# Mutating a minibinder against lactoylglutathione lyase

The target is lactoylglutathione lyase from Actinomycetes.

Target sequence: MRTLHVGLRVTDLERSLAFYTALGYEVAGEVPGTGIGHLTMLRLPGDPFVSLELVHDPAGPAVRPGTVLSHLVVAVESMSELVAALPARGVDVEPPTSPDGSADFLTAWVTDPDGTRIELVQWPPGHPDGMTAADLTG

Starting binder sequence: SNLYPALSEEDMERVKELVQEFIDKYRASGGKGAVKLVVQIIDDLYEEFGDDEDVFDDAMKYTNYVLRESPEFRSPFKIFYYVWSNIEFEKNN

All structures and binding effects described here are computed predictions, not measurements.

1. The first mutant carries Tyr4Phe and Arg68Ile. In the starting binder, Tyr4 hydrogen-bonds to the backbone of target Asp100, while Arg68 forms salt bridges with target Asp100 and Asp104 and a hydrogen bond with Ser102. Computed binding goes down sharply, and no reliable complex emerges. Both mutations remove polar groups facing an acidic loop, so either could be responsible.

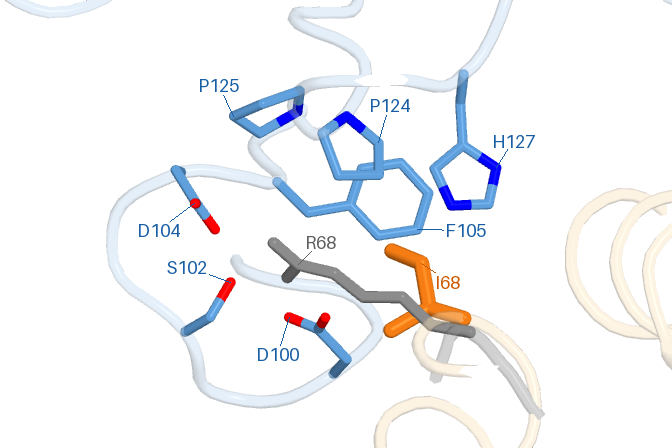
Arg68Ile overlaid on the earlier pose, with the old side chain gray, the new one orange, and target residues including Asp100, Ser102 and Asp104 blue. Only one of the repeated predictions is pictured each time, with dashes for its possible hydrogen bonds; only those that persist from model to model count as bonds in the text.

2. Arg74Gln comes with Tyr81Phe. Arg74 touches target Pro128 and pairs with Asp135; Tyr81 sits among target Pro99, Phe105, Thr107, Val121 and Trp123 and hydrogen-bonds to Glu119. The mutant is a better predicted binder and becomes the best design so far, carrying both mutations forward. Gln74 and Phe81 keep the packing but give up the salt bridge and hydrogen bond. This largely nonpolar pocket may prefer a ring without a hydroxyl, though neither mutation is tested alone.

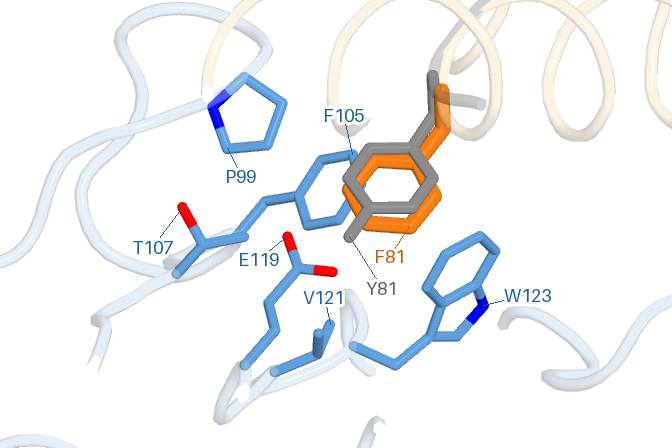
Tyr81Phe among target Pro99, Phe105, Glu119 and Trp123.

3. Trp84Val and Asn92Tyr follow. Trp84 lies against target Ser98, Pro99 and Thr107, and Asn92 grazes target Glu94, Trp109 and Arg117. Computed binding goes down. Neither new residue holds a steady contact, and binder Asn93 loses its hydrogen bond to target Arg117. Valine is probably too short to cover the surface that tryptophan reaches.

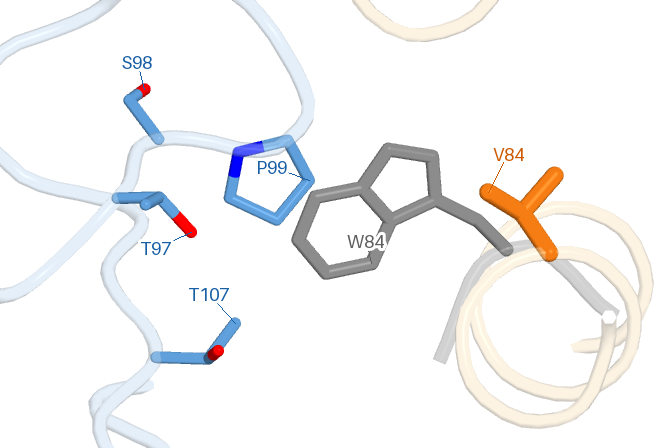
Trp84Val beside target Ser98, Pro99 and Thr107.

4. Phe77Leu and Phe81Ile replace two rings that share target Phe105 and Trp123. The result is a far poorer predicted binder, with no dependable placement on the target. Smaller aliphatic side chains may fit these aromatic neighbours less well than flat rings do.

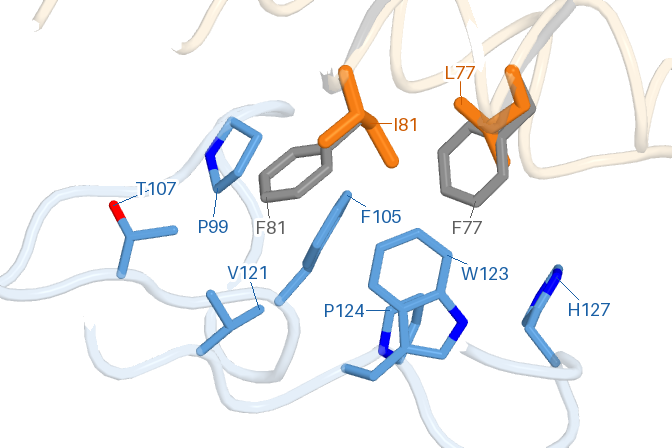
Phe81Ile and Phe77Leu overlaid on the earlier pose, near target Phe105, Trp123 and Pro124.

5. This mutant combines Lys61Leu and Lys78Asn. Lys61 rests on target Pro99 and Asp100. Lys78 runs along target Trp123, Pro128 and Met131, hydrogen-bonds to the Gly130 backbone and forms a salt bridge with Asp135. Computed binding goes down steeply, leaving the pose uncertain. Asparagine lacks the reach and charge of Lys78, a plausible cause.

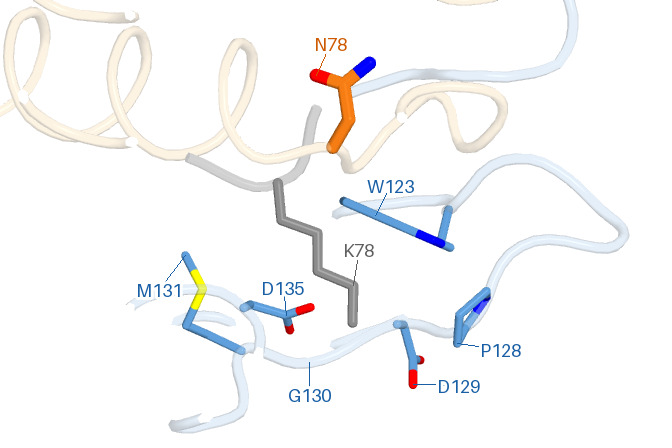
Lys78Asn overlaid on the earlier pose, near target Gly130, Met131 and Asp135.

6. Ala34Lys alters a residue that just reaches target Gly138, and Lys78Glu alters the partner of target Asp135. The mutant is a much poorer predicted binder and has no convincing pose. Repulsion between the new glutamate and that aspartate could explain this, although the added lysine may contribute.

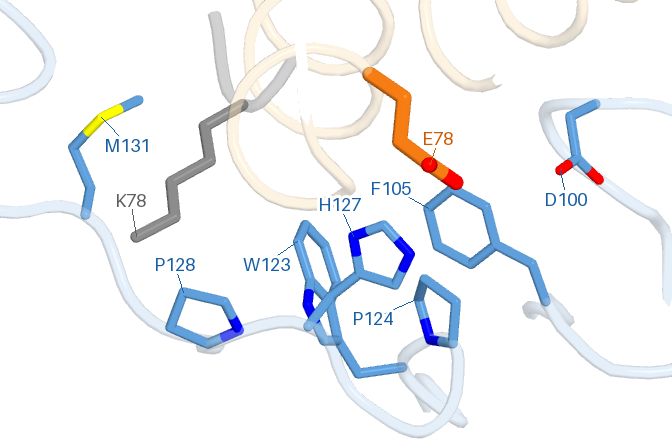
Lys78Glu overlaid on the earlier pose, near target Trp123, Pro128 and Met131.

7. Glu88Asp is paired with Phe89Tyr. Glu88 brushes target Thr97, while Phe89 lies against target Ser70, His71, Trp109 and Arg117. Computed binding goes down. Asp88 makes no steady contact, Tyr89 keeps only target Trp109 and Arg117, and binder Asn64 and Asn93 lose their hydrogen bonds to the target. The added hydroxyl may push the ring out of its seat.

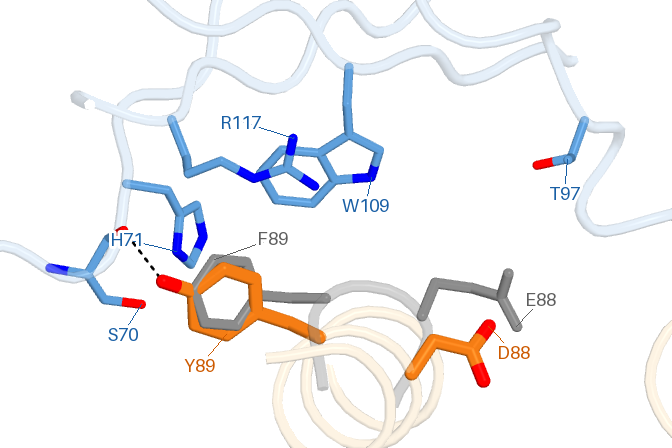
Phe89Tyr and Glu88Asp with target Ser70, His71, Thr97, Trp109 and Arg117.

8. Lys61Thr and Ile79Thr come next. Lys61 contacts target Pro99 and Asp100, and Ile79 meets target Leu136. This is a far poorer predicted binder, without a trustworthy complex. Threonine offers the leucine less nonpolar surface, and its modest helix propensity could unsettle either of the helices involved.

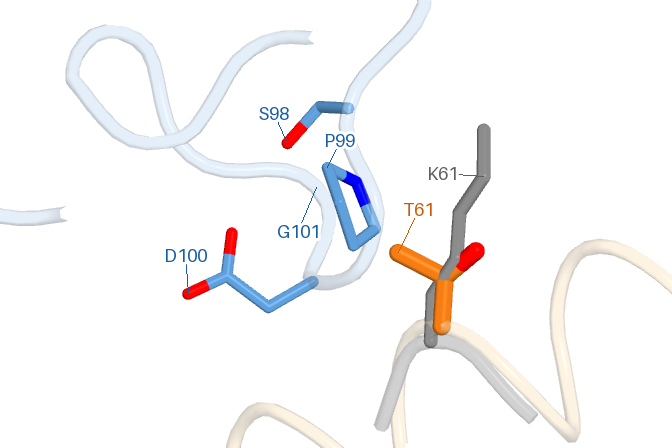
Lys61Thr overlaid on the earlier pose, near target Pro99 and Asp100.

9. Phe81Leu and Trp84Glu change neighbours on one helix face, both touching target Pro99 and Thr107. Computed binding goes down by a wide margin, and the new contacts cannot be assigned reliably. Leucine may underfill the pocket, while glutamate puts a charge where a broad ring covered the proline.

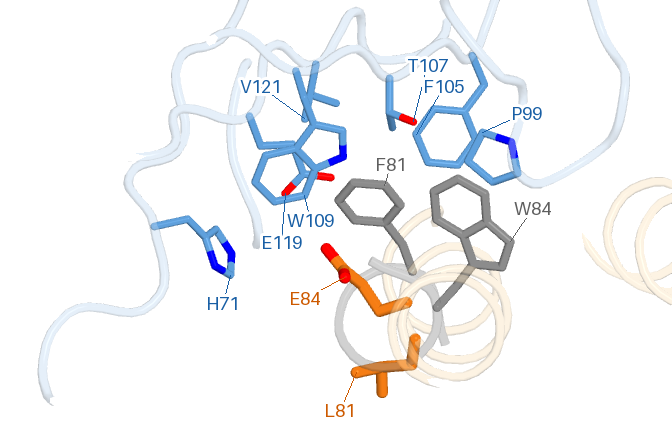
Phe81Leu and Trp84Glu with target Pro99, Phe105, Thr107 and Trp109.

10. The mutations are Gly33Lys and Asn64Ala. Gly33 skims target Gly138; Asn64 contacts target Pro99 and Asp100 and hydrogen-bonds to the proline's backbone. Computed binding is about unchanged, and neither mutation is kept. Lys33 skims the same glycine, and Ala64 retains only the aspartate contact, suggesting that the hydrogen bond is dispensable.

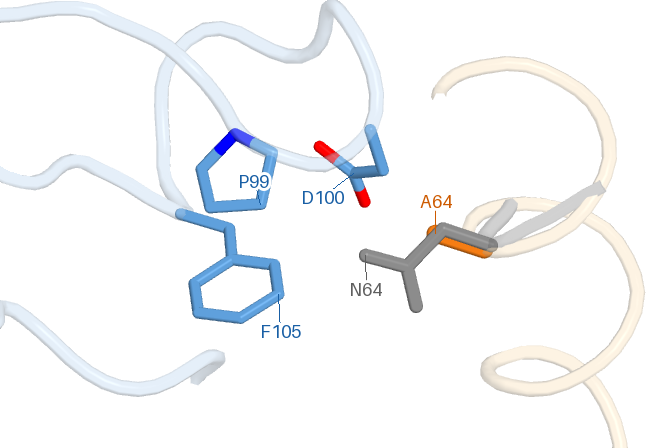
Asn64Ala beside target Pro99, Asp100 and Phe105.

11. Tyr4His accompanies Phe81Leu. Tyr4 bonds to the backbone of target Asp100, and Phe81 fills the pocket by target Phe105 and Trp123. The mutant is a much poorer predicted binder, with an unresolved pose. Leu81 is shared with mutant 9, which strengthens the suspicion that the pocket needs a ring, without excluding an effect of His4.

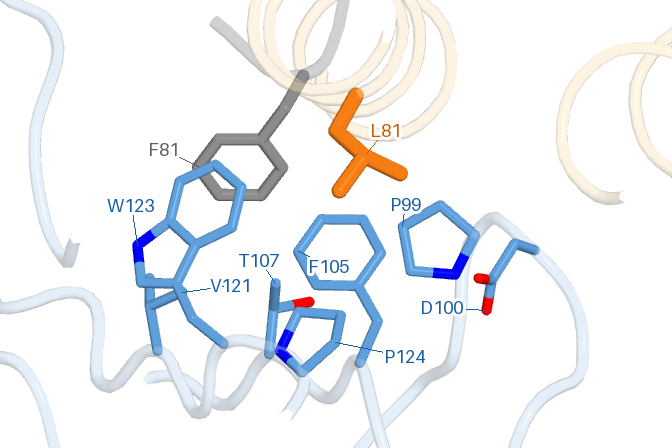
Phe81Leu among target Pro99, Phe105, Val121 and Trp123.

12. Lys32Arg and Asn93Asp affect loop residues: Lys32 leans on target Gly138, and Asn93 hydrogen-bonds to target Arg117. Computed binding goes down sharply. Arg32 only grazes the glycine, Asp93 has no steady partner, and binder Phe89 loses target Arg117. An aspartate might be expected to attract that arginine, and these modest contact changes do not explain so large a drop.

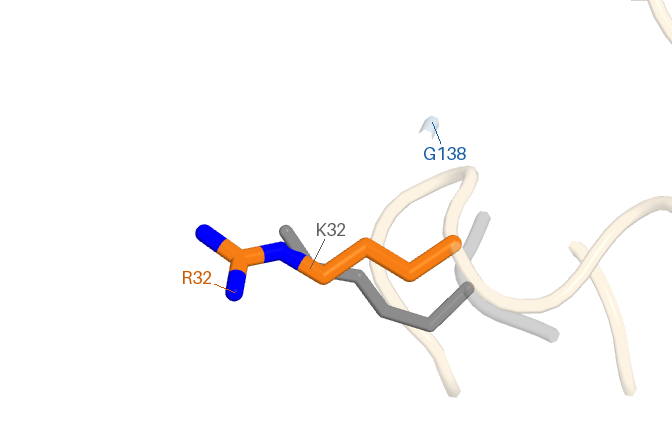
Lys32Arg beside target Gly138.

13. Arg68Asn and Phe81His replace the salt-bridge partner of target Asp100 and Asp104 and the ring beside target Phe105 and Val121. A far poorer predicted binder results, with no credible pose. Asparagine cannot supply the positive charge, and histidine, although aromatic, is probably too polar for the pocket.

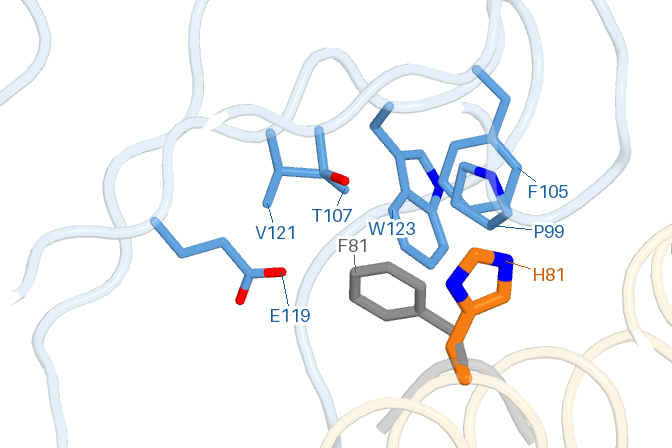
Phe81His overlaid on the earlier pose, near target Phe105, Val121 and Trp123.

14. Tyr65Gln joins Lys78Ile. Tyr65 rests against target Asp100, while Lys78 bonds to target Gly130 and Asp135. Computed binding goes down greatly, and the binder's placement is doubtful. Isoleucine offers hydrocarbon surface without lysine's charged tip, which may be insufficient here; losing the tyrosine could also matter.

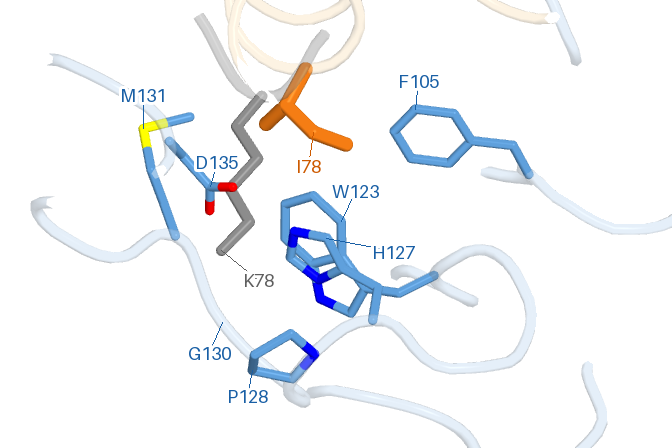
Lys78Ile with target Trp123, Gly130, Met131 and Asp135.

15. Gln74Ala and Lys78Ser shorten two side chains touching target Pro128, with Lys78 also reaching target Gly130 and Asp135. The mutant is a much poorer predicted binder and yields no reliable interface. Every replacement of Lys78 so far removes both length and positive charge, suggesting that these matter, though each comes with a second mutation.

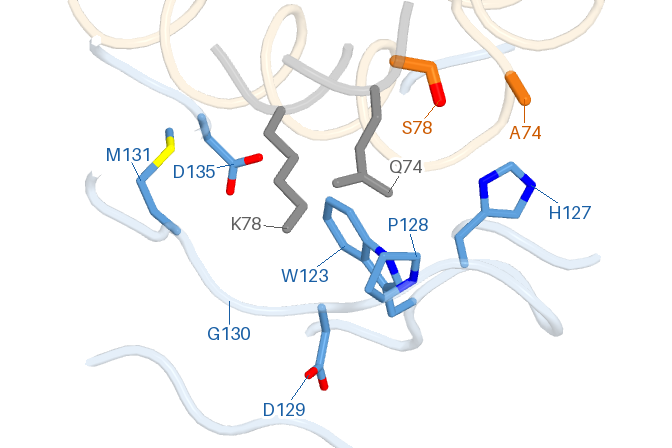
Lys78Ser and Gln74Ala overlaid on the earlier pose, near target Pro128, Gly130 and Asp135.

16. Asn64Gln is combined with Tyr82Val. Asn64 touches target Pro99 and Asp100, bonding to the proline's backbone, and Tyr82 contacts target Met131. Computed binding goes up, so both mutations enter the best design so far. Gln64 loses the hydrogen bond but keeps the packing and extends it to target Phe105, while Val82 still meets the methionine. The gain could come from glutamine's longer reach, valine's compact fit, or both.

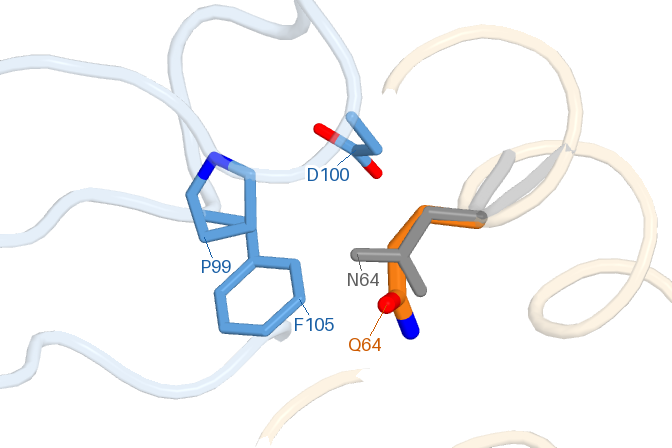
Asn64Gln beside target Pro99, Asp100 and Phe105.

17. Gln74His and Asn93Glu change a residue resting on target Pro128 and one now only brushing target Arg117. This mutant is a far poorer predicted binder. His74 keeps the proline and adds a hydrogen bond to target His127, but Glu93 has no steady contact. Binder Trp84 loses target Thr107, and binder Phe89 loses target Ser70 and Arg117. As in mutant 12, an acidic last residue may disturb this end of the interface.

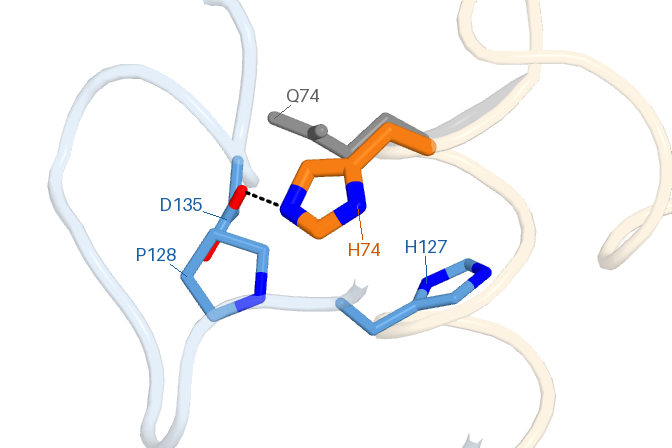
Gln74His with target His127, Pro128 and Asp135.

18. Val35Thr and Val82Pro replace valines that contact target Leu136 and Met131, respectively. Computed binding goes down steeply, with no well-defined complex. Proline probably distorts the helix carrying much of the interface, and threonine adds polarity beside a leucine.

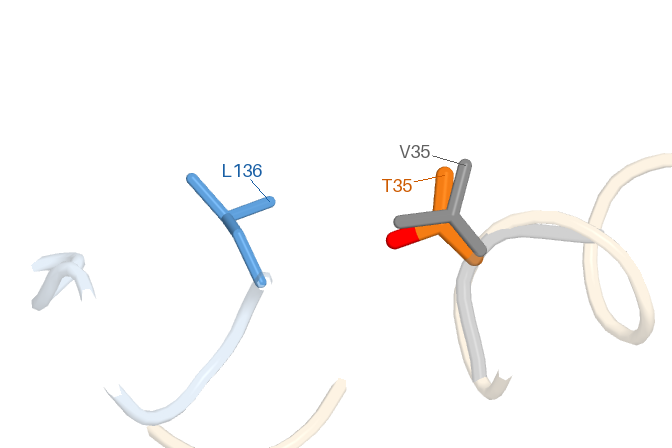
Val35Thr overlaid on the earlier pose, near target Leu136.

19. Lys61Ser comes with Asn86Ser. Lys61 lies on target Pro99 and Asp100, and Asn86 grazes target His71. Computed binding stays about level, and the mutations are not kept. Ser61 touches the aspartate and hydrogen-bonds to the proline's backbone, while Ser86 has no steady contact. Lysine therefore seems unnecessary at position 61, at least when serine replaces it.

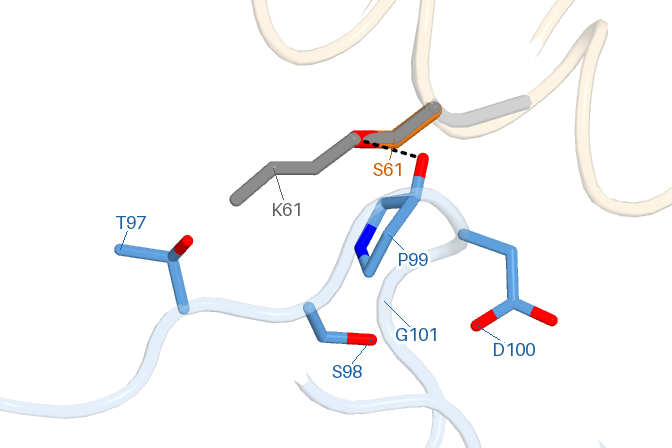
Lys61Ser beside target Ser98, Pro99 and Asp100.

The best design overall is mutant 16, which carries Asn64Gln, Arg74Gln, Tyr81Phe and Tyr82Val. It is a far better predicted binder than the starting design, and its interface is modelled with confidence.

Final binder sequence: SNLYPALSEEDMERVKELVQEFIDKYRASGGKGAVKLVVQIIDDLYEEFGDDEDVFDDAMKYTQYVLRESPEFQSPFKIFFVVWSNIEFEKNN

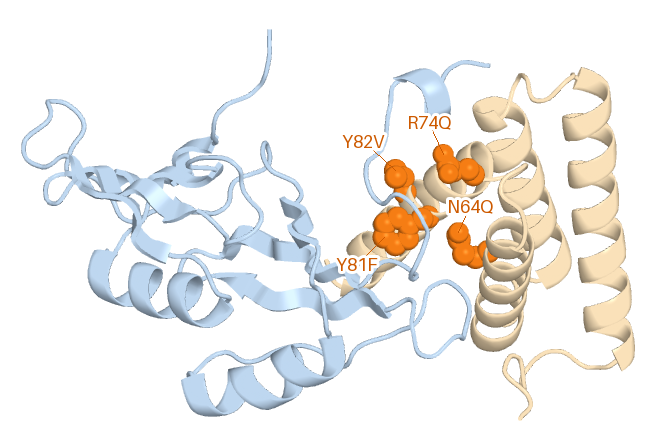
The final complex, with the target pale blue, the binder pale orange, and side chains that differ from the start as orange spheres.

Against this target, the predictions favor a binder helix with an aromatic face: Phe77 and Phe81 against target Phe105 and Trp123, Trp84 over target Pro99 and Thr107, and Phe89 by target His71, Trp109 and Arg117. They also favor long, positive side chains alongside it, with binder Arg68 reaching target Asp100 and Asp104 and binder Lys78 reaching target Gly130 and Asp135. Nonpolar binder residues at 35, 79 and 82 cover target Leu136 and Met131. Glutamine suits binder positions 64 and 74, while positions 33, 61, 64 and 86 tolerate some change.

Because all the mutations come in pairs, these assignments are inferences. The predictions disfavor shrinking the aromatic residues or making them more polar, removing the charge at binder position 68 or 78, putting proline in the main contact helix, and ending the chain with an acidic residue. They appear to reward well-fitted packing more than extra hydrogen bonds, since both gains in computed binding give up a hydrogen bond while preserving or extending the mutated residues' packing.